# Lab notebook: a three-helix minibinder against a cupin domain-containing protein

## The starting design and how it sits

The target is a cupin domain-containing protein from Halobellus; cupins are known for their compact β-barrel fold. The binder is a 67-residue minibinder with three helices.

Target sequence: MAETDSTPRIRRASEIAYESVELAEGLQKGVLLGDEQGTPNFNMRRFLLEPGARVPRHTNEVEHEQFVVEGEYEVGIGEETHTVSAGDSLLIPAGVEHWYRNDSDQQGSFLCVVPKDEDQITVRE

Starting design: QKMSASEEEQYQEKKAFAQRVLKKAKKLAKKEGITLVEAFYQVAKEEGDFSNEEIREYQSILLQQMR

Here is the predicted structure of the unmutated complex.
């Protein structure tokens, strides 16, 4: 709607505010490019997975495209568990259950791009 | 789809309750050495006669923060 006209911009890494996600232990969320920047189609977020982080099993109503920026951690996608590491790309289709776990002693992080369509997160366990 | 004013008030009440449960659950999880999700279930069941599905609804409200 009103936010379809955007001005070019660069956000510096130091400008990004990371906030803890309440139910998801050790998960922090930073919005890199979203509503405040007037993005019309996508939100680009970076998530930090602290050592010991756990994100409960859930589904989203929109697809998620992810790129692993740092670290090595476990991701459940559907009925499969995968170890992912920096440089990997992930597609999590809408409606597919997923979870994250970082059992290492190093921070992990991933870039996550989602459409601006309405999303709802449903916890599955 | 756009929520009515009454629906928005109900959502905010559920969210506030879920946040109160979460605050207690964090203390319980630390004290007992259990996961936060497990503690959330225990606290929620102590707070009322909630089904597991209702508890997951509260958890879902909290997890919307990831959006």
């Amino acid at each position: 709607m009103a936010e379809t006209d955007s001005t070019p911009r660069i956000r510096r890494a130091s400008e990004i505010a990371y906030e803890s996600v309440e139910l998801a232990e050790g998960l922090q969320k930073g919005v890199l490019l979203g509503d405040e920047q007037g993005t019309p189609n996508f939100n680009m977020r970076r998530f930090l997975l602290e050592p010991g982080a756990r994100v409960p099993r859930h589904t989203n109503e929109v697809e998620h495209e992810q790129f692993v920026v740092e670290g090595e951690y476990e991701v459940g996608i559907g009925e499969e568990t995968h170890t992912v590491s920096a440089g990997d790309s992930l597609l999590i289709p809408a409606g597919v259950e997923h979870w994250y776990r970082n059992d290492s002693d190093q921070q992990g992080s991933f870039l996550c791009v989602v459409p601006k369509d309405e999303d709802q997160i449903t916890v599955r366990e | 789809q756009k929520m009515s004013a009454s629906e928005e008030e109900q959502y905010q009440e559920k969210k506030a309750f879920a946040q109160r449960v979460l605050k207690k659950a964090k203390k319980l999880a630390k004290k007992e050495g259990i996961t936060l999700v497990e503690a959330f279930y225990q606290v929620a069941k102590e707070e009322g006669d909630f089904s597991n599905e209702e508890i997951r609804e509260y958890q879902s409200i909290l997890l919307q923060q990831m959006r």

Every structure here is a model, and every verdict on binding is a prediction drawn from how the modelled interface was judged. Nothing was measured, so whether any design really binds is unknown.

Helix 3 of the binder carried most of the interface. Its Leu63 and Met66 packed into a greasy patch of the target that included His58, Ile121 and Val123 for the first, and Leu27, Phe47 and Val55 for the second. Around them, the side chains of Ser60, Gln64 and Gln65 hydrogen-bonded to the target's backbone at Val123, at Ile121, and at Ser20 and Glu22. Arg67 reached the target's Asp119. Helices 1 and 2 covered the target loop from Glu22 to Glu25, with binder Val37 against the target's Pro56.

Each design below changed the baseline, meaning the best design so far.

## Helix 3 along the target's strand

The first design carried Gln64Ile. Gln64 packed on the target's Ile121, and its side chain hydrogen-bonded to that residue's backbone. With isoleucine there, the modelled interaction became much weaker, and the baseline stayed as it was. No settled placement on the target emerged, so there were no new contacts to read. Isoleucine is greasy but cannot form a side-chain hydrogen bond, which may be why it was a poor substitute.

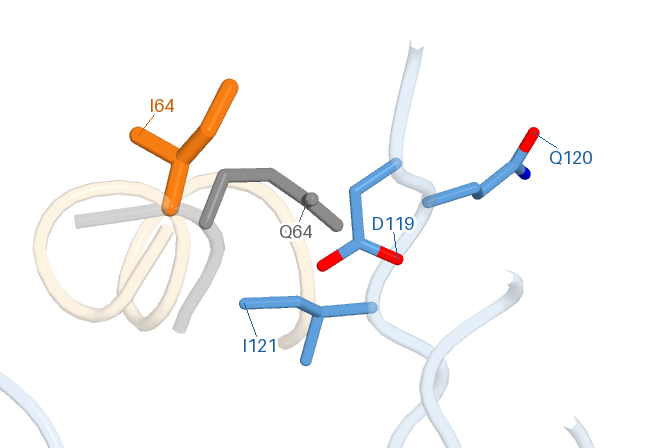
Gln64Ile beside the target's Asp119, Gln120 and Ile121, with the old side chain in gray, the new one in orange and the target's residues in blue. These views use one predicted model apiece and draw its polar contacts as dashes; a bond that most other predictions lack is treated as absent in the text.

The next design combined Leu36Gln, Gln59Phe, Leu62Lys and Gln65Glu. Leu36 packed on the target's Leu23 and Glu25, Gln59 on its Leu23 and Val123, and Leu62 only grazed Glu22 and Leu23. Gln65 held the backbone of Ser20 and Glu22 through its side chain, packed on Val21, and paired backbone to backbone with Lys29. Predicted affinity decreased sharply, and the baseline was kept. The model again gave no reliable interface. Gln65Glu put a negative charge near the target's Glu22, a plausible problem, but the four mutations cannot be separated.

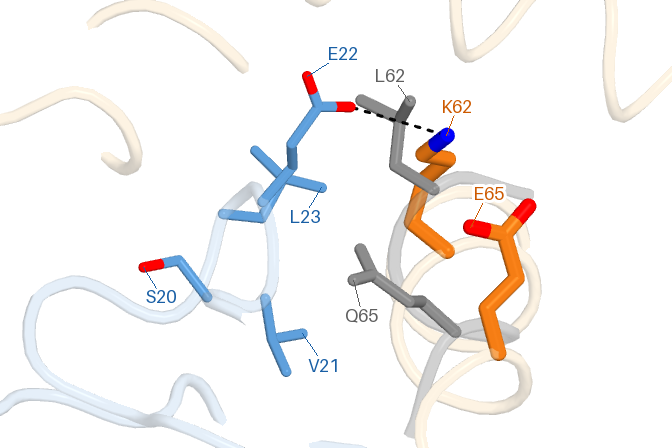
Gln65Glu and Leu62Lys, with the target's Ser20, Val21, Glu22 and Leu23.

## Helix 1 and the arginine at position 56

Gln19Tyr came next, on helix 1, where Gln19 made only slight contact with the target's Glu22. This design was expected to be a stronger binder and became the new baseline. Tyr19 itself touched Glu22 no more than glutamine had. The visible gains lay elsewhere: binder Lys26 formed a salt bridge with the target's Glu22, and binder Leu62 now packed on Leu23. These may account for the improvement, though the contacts do not show how Tyr19 would cause them.

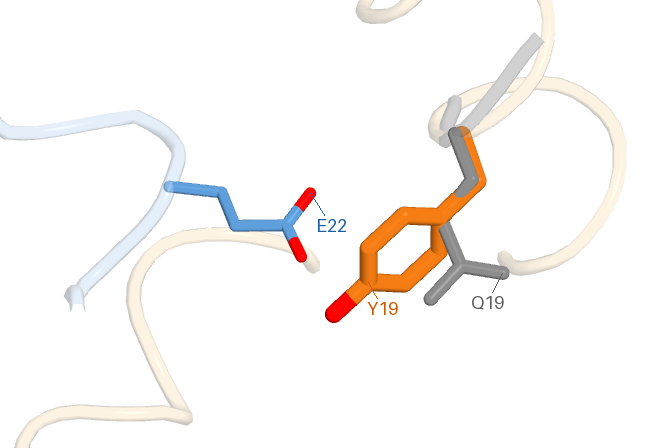
Gln19Tyr and the target's Glu22.

Arg56Met then removed a positive charge from helix 3. Arg56 packed on the target's Val123, Arg124 and Glu125, and formed a salt bridge with Glu125. The mutation was predicted to be harmless, with no real change in either direction, so the baseline was not replaced. Met56 still packed on Arg124 and Glu125. The salt bridge probably contributed little to the modelled binding.

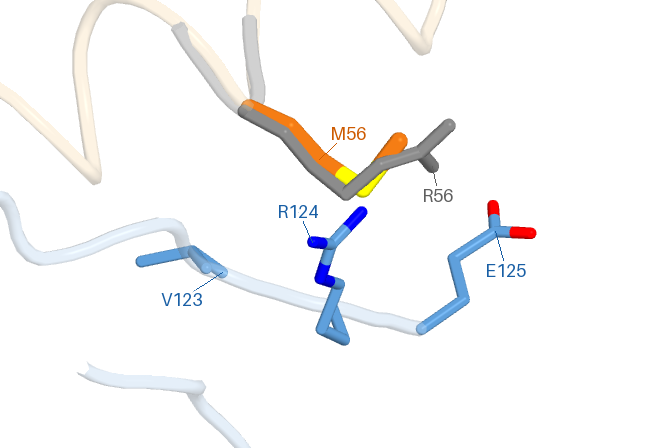
Arg56Met with the target's Val123, Arg124 and Glu125.

## Position 65, then helix 2

Gln65Asp tested the position beside the target's Ser20–Glu22 stretch on its own. As before, Gln65 offered side-chain hydrogen bonds to the backbone of Ser20 and Glu22, packing on Val21, and a backbone bond to Lys29. Aspartate was predicted to be harmful, and the baseline held. Only the backbone bond to Lys29 survived at this position. Nearby, binder Met66 shifted its packing from the target's Val21 to Ile121. Aspartate is shorter than glutamine and negatively charged, a likely handicap so close to the target's Glu22.

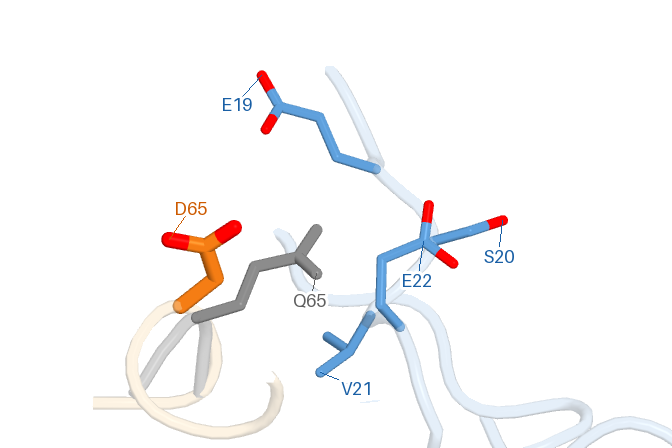
Gln65Asp with the target's Glu19, Ser20, Val21 and Glu22.

Leu36Tyr changed helix 2. Leu36 packed on the target's Leu23 and Glu25, and its backbone hydrogen-bonded to Glu25. The modelled interaction got stronger, and Leu36Tyr was carried forward. Tyr36 packed on Glu25 alone, without the backbone bond. Meanwhile, binder Tyr19 came to pack on Glu22, and the side chain of binder Tyr41 hydrogen-bonded to the backbone of Glu125. Those added contacts may explain the gain better than anything Tyr36 did directly.

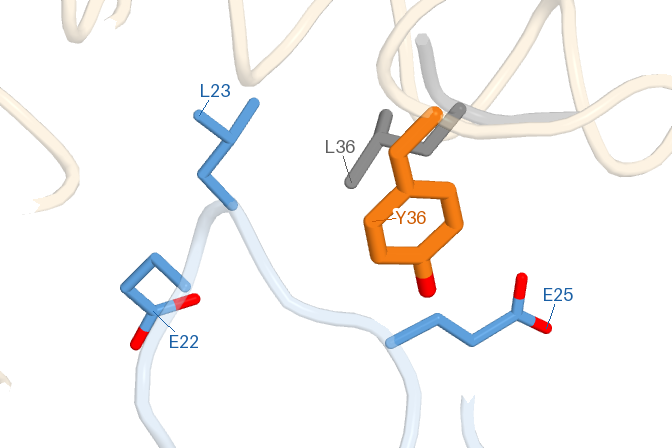
Leu36Tyr with the target's Glu22, Leu23 and Glu25.

## The middle of helix 3

Leu62Pro replaced a leucine that packed on the target's Leu23. The design was expected to be a far weaker binder, and the baseline remained in place. Pro62 barely met Leu23, and contacts disappeared well beyond it: Tyr19 with Glu22, Tyr41 with the backbone of Glu125, and Gln59 with Leu23. Proline disrupts helices, so the damage probably came from a disturbed helix 3 as well as a lost greasy side chain.

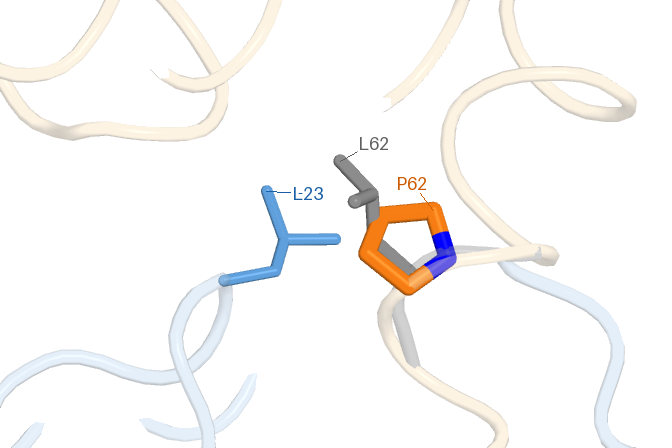
Leu62Pro and the target's Leu23.

Gln64Phe returned to the glutamine that packed on the target's Ile121 and hydrogen-bonded to its backbone. Predicted affinity decreased, though less severely than with isoleucine, and the baseline did not change. Phe64 kept the packing but lost the hydrogen bond. Binder Arg67 also gave up its bonds to Lys29 and Asp119, its side chain turning to the backbone of Asp117. A greasy ring apparently could not make up for the lost polar contact.

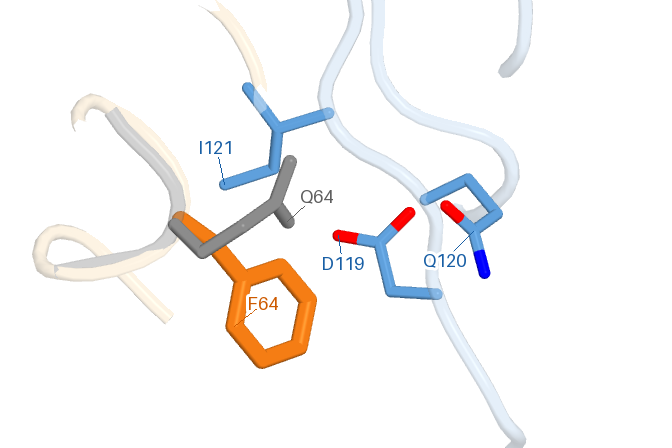
Gln64Phe with the target's Asp119, Gln120 and Ile121.

## Helix 2 and the N-terminus

One design joined Tyr36Asn, Val37Ala, Asn52Asp and Tyr58Phe. Tyr36 packed on the target's Glu25, and Val37 on its Leu23, Pro56 and Glu125; Asn52 and Tyr58 had no steady contact with the target. Predicted affinity was about level, so the existing baseline stood. Asn36 gained a side-chain hydrogen bond to the backbone of Glu22, a backbone bond to Glu25, and packing on Leu23 and Glu25. Ala37 kept only Pro56, and Tyr41 lost its bond to Glu125. Gains at 36 may have offset the smaller side chain at 37, but the combination leaves this open.

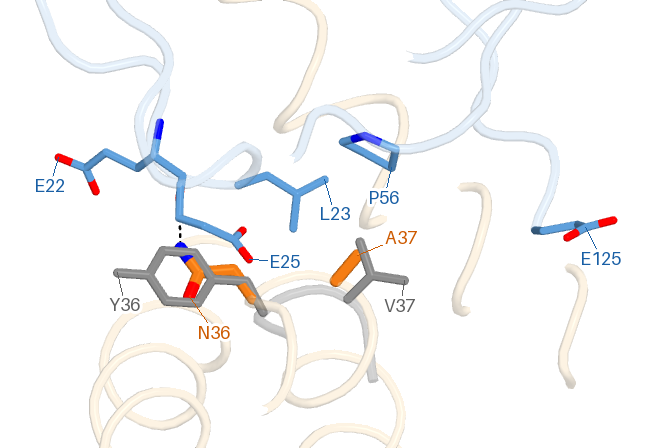
Tyr36Asn and Val37Ala with the target's Glu22, Leu23, Glu25, Pro56 and Glu125.

Gln1Arg altered the binder's first residue, which had no steady contact with the target. It was predicted to be harmless, without a clear gain, and was not carried forward. Arg1 only brushed the target's Glu118. The charges are opposite, but so slight a contact would be expected to add little.

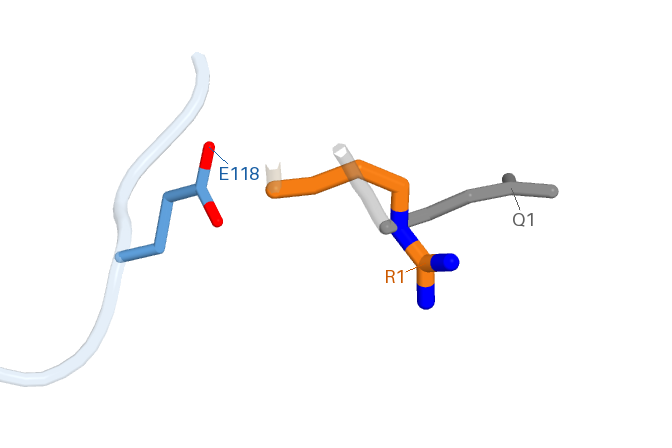
Gln1Arg and the target's Glu118.

## Changes spread over all three helices

Tyr19Gln, Tyr36Ser, Val37Ala and Gln65Ser were made together. Tyr19 packed on the target's Glu22, Tyr36 on Glu25, and Val37 on Leu23, Pro56 and Glu125, while Gln65 held the backbone of Ser20 and Glu22. The modelled interaction got weaker, leaving the baseline unchanged. Gln19 and Ser36 did form hydrogen bonds, to Glu22 and Glu25 respectively. However, Ala37 kept only Leu23, Ser65 kept only its backbone bond to Lys29, and Lys26 lost its salt bridge with Glu22. Serine's short side chain probably could not replace glutamine's reach at 65, though its share of the loss is unknown.

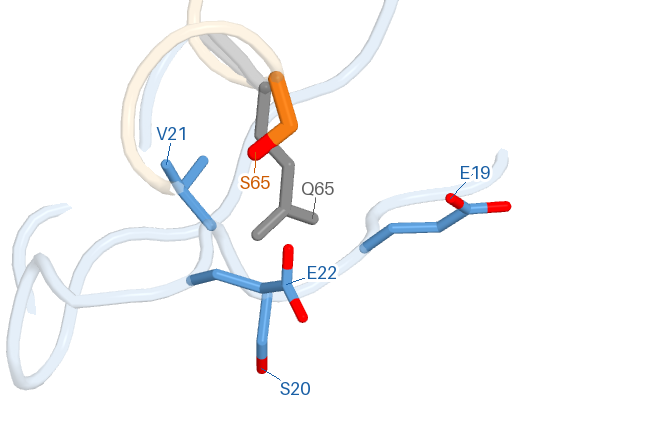
Gln65Ser with the target's Glu19, Ser20, Val21 and Glu22.

Another design carried Gln1His, Leu62His, Gln65Ala and Arg67Lys. Gln1 was free of the target, Leu62 packed on its Leu23, and Gln65 made its usual bonds near Ser20 and Glu22. Arg67 packed on Asp119 and Ile121, hydrogen-bonded through its side chain to the backbone of Asp119, and bonded to Lys29 through its own backbone. This combination was predicted to be very harmful, and the baseline was retained. No dependable interface was modelled. Alanine at 65 cannot make side-chain hydrogen bonds, one possible cause among several.

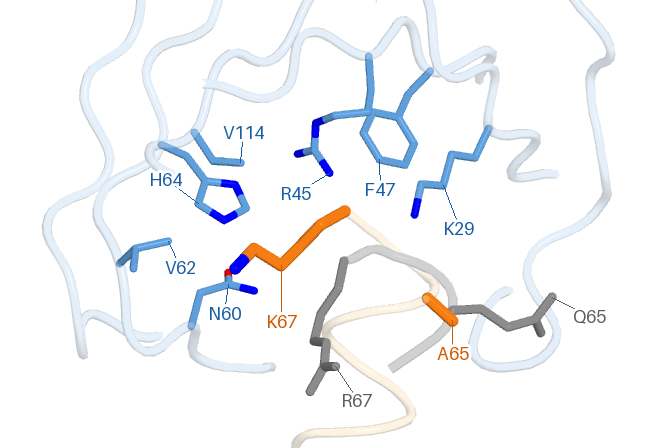
Arg67Lys and Gln65Ala with the target's Lys29, Arg45, Phe47, Asn60, Val62, His64 and Val114.

## Ser60, Leu63 and the end of helix 3

Ser60Val was a single change to a serine whose side chain hydrogen-bonded to the backbone of the target's Val123. The result was expected to be a much weaker binder, so Ser60 stayed in the baseline. Val60 packed on Ile121 instead. Gln64 lost its hydrogen bond to the backbone of Ile121, and Tyr41 its bond to that of Glu125. Valine has no polar group in its side chain to replace serine's, which likely left this edge of the target poorly matched.

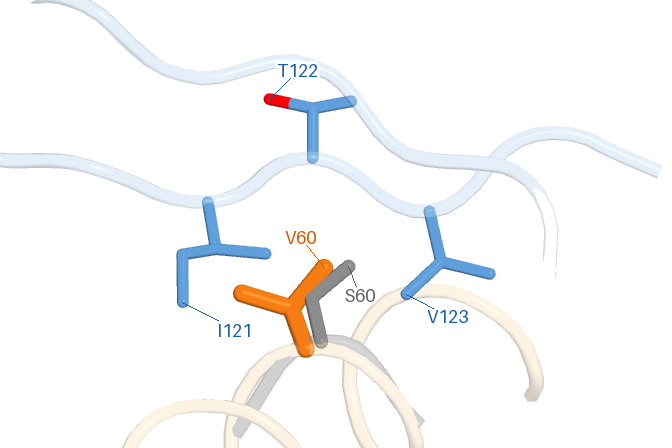
Ser60Val with the target's Ile121, Thr122 and Val123.

Gln1Arg reappeared alongside Leu63Met, Gln64Leu and Arg67Trp. Leu63 packed on the target's Leu23, Pro56, His58, Ile121 and Val123; Gln64 bonded to the backbone of Ile121; Arg67 engaged Lys29, Asp119 and Ile121. Predicted affinity dropped steeply, and none of the four was adopted. The binder found no stable position in the model. Since Gln1Arg alone had been harmless, the trouble probably lay among the other three, where Gln64Leu again removed a polar side chain.

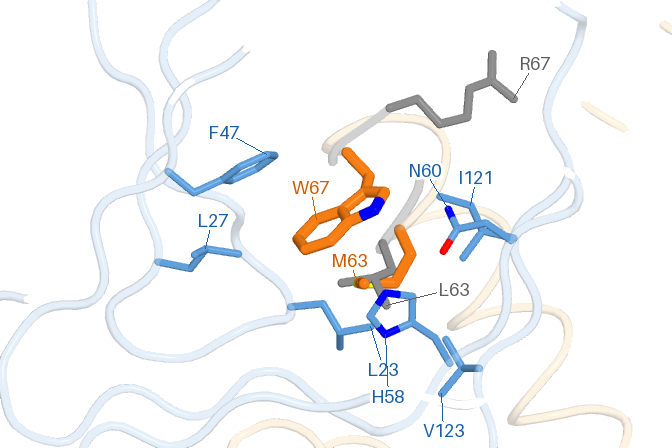
Arg67Trp and Leu63Met with the target's Leu23, Leu27, Phe47, His58, Asn60, Ile121 and Val123.

Val37Tyr, Ser60His, Leu63Tyr and Gln65Ser were then combined. Val37 packed on the target's Leu23, Pro56 and Glu125, and Leu63 on the wider greasy patch, while Ser60 and Gln65 bonded to the target's backbone. The modelled interaction became far weaker, and the baseline survived intact. No trustworthy contacts remained to compare. Larger side chains at 37, 60 and 63 may have fitted poorly, but no single one can be blamed.

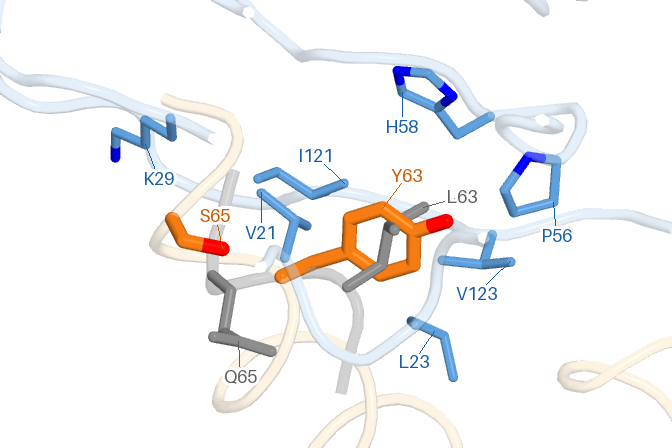
Leu63Tyr and Gln65Ser with the target's Val21, Leu23, Lys29, Pro56, His58, Ile121 and Val123.

## Position 56 beside the target's Glu125

Arg56Tyr replaced an arginine that, in the current baseline, only skimmed the target's Val123 and Glu125. No meaningful change in affinity was predicted, and the baseline kept its arginine. Tyr56 packed on Glu125, while Tyr41 lost its hydrogen bond to the backbone of that residue. One contact may simply have been exchanged for another.

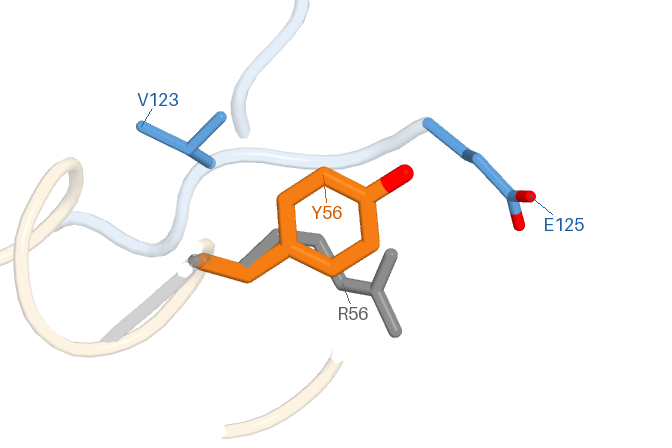
Arg56Tyr with the target's Val123 and Glu125.

Arg56Gln addressed the same light contacts with Val123 and Glu125. It too was predicted to be harmless, neither better nor worse, and the baseline stayed. Gln56 packed on Val123 and hydrogen-bonded to its backbone through the side chain, but Tyr41 again lost its bond to Glu125. The new polar contact probably balanced the lost one.

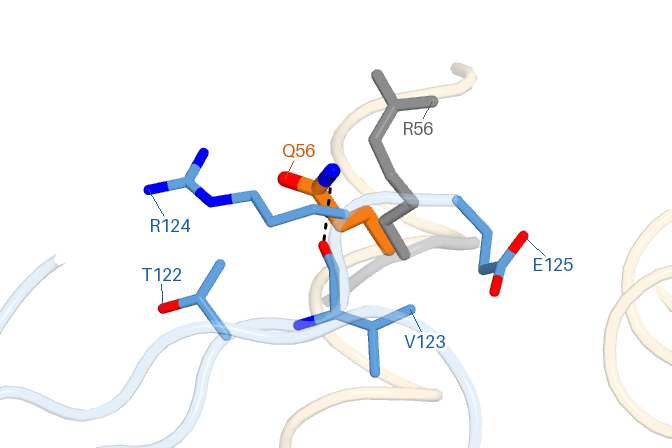
Arg56Gln with the target's Thr122, Val123, Arg124 and Glu125.

## Position 36 and its surroundings

The following design brought together Glu7Tyr, Tyr36Asn, Tyr58Phe and Gln59Met. Tyr36 packed on the target's Glu25 and Gln59 on its Leu23 and Val123; Glu7 and Tyr58 had no steady contact with the target. This design was expected to be a stronger binder, and all four mutations entered the baseline. Asn36 hydrogen-bonded through its side chain to Glu25 and to the backbone of Glu22, Leu23 and Ala24, with a further bond from its own backbone to Glu25. Met59 packed on the same two residues as Gln59. Asparagine's small polar side chain seems well suited to this loop, but the gain belongs to the set.

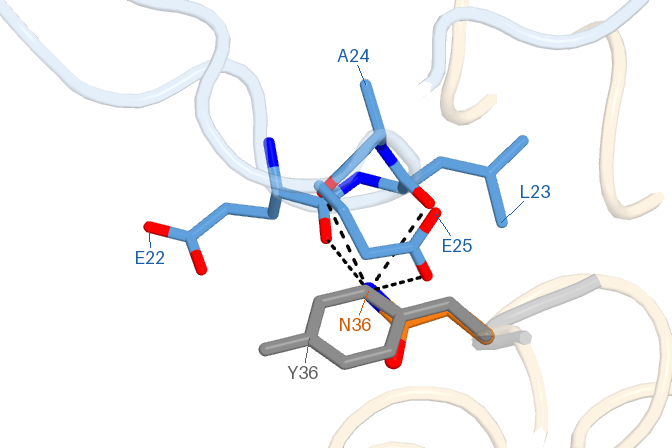
Tyr36Asn with the target's Glu22, Leu23, Ala24 and Glu25.

Asn36Tyr, Val37Ala, Arg56Leu and Gln65Ser were next. Asn36 held the Glu22–Glu25 loop through its hydrogen bonds, Val37 packed on Leu23, Pro56 and Glu125, Arg56 lightly touched Val123 and Glu125, and Gln65 bonded to the backbone of Ser20 and Glu22. Predicted affinity decreased, and the baseline was left alone. Tyr36 kept only packing on Glu25, Ala37 made faint contact, and Ser65 kept just its backbone bond to Lys29. Leu56 did pack on Val123 and Glu125. The loss of polar contacts at 36 and 65 is a reasonable explanation, without showing which mattered more.

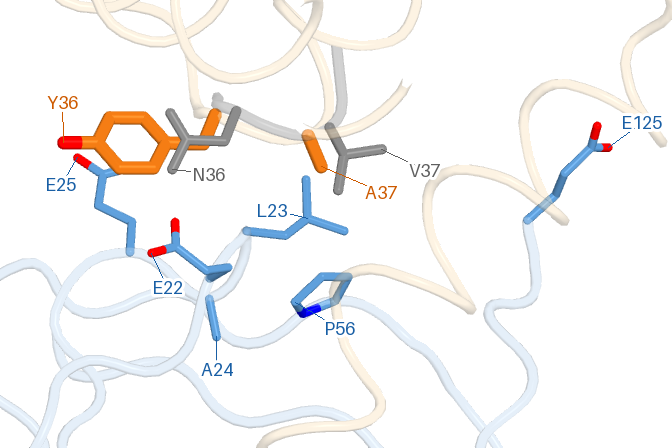
Asn36Tyr and Val37Ala with the target's Glu22, Leu23, Ala24, Glu25, Pro56 and Glu125.

The overall best was therefore the design with Tyr7, Tyr19, Asn36, Phe58 and Met59, predicted to be a far stronger binder than the starting design.

Final design: QKMSASYEEQYQEKKAFAYRVLKKAKKLAKKEGITNVEAFYQVAKEEGDFSNEEIREFMSILLQQMR

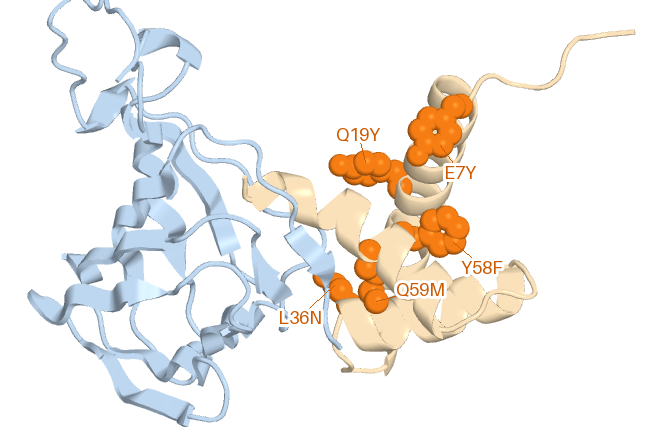
The whole final complex, with the target in pale blue, the binder in pale orange, and the side chains that differ from the start as orange spheres.

## What this target wants from a binder

The predictions favor a helix that sets greasy side chains into the target's patch while polar ones satisfy the exposed backbone beside it. Ser60 and Gln64 have the clearest support: single changes to greasy residues weakened the modelled interaction at both. Gln65 also looks valuable. Aspartate alone was harmful there, and every group that replaced this glutamine did worse, although those groups do not isolate it.

Leucine suits position 62, facing the target's Leu23, and proline should be avoided there. Leu63 and Met66 fill the greasy patch. Leu63 was changed only within failing groups, and Met66 never, so their importance rests mainly on their contacts. The same caution applies to Arg67.

On helix 2, position 36 faces a loop rich in backbone polar groups. Tyrosine improved on leucine there, and asparagine made the richest contacts, though always alongside other mutations. A medium-sized greasy residue such as valine at 37 is a sensible choice, but alanine's cost was never isolated. Tyr19 helped on its own for reasons the contacts leave unclear.

Position 56 tolerated arginine, methionine, tyrosine and glutamine, and position 1 accepted arginine, so neither looks like a place to seek large gains. Above all, the predictions advise against trading a side chain that hydrogen-bonds to the target's backbone for a purely greasy one, or adding negative charge near the target's Glu22.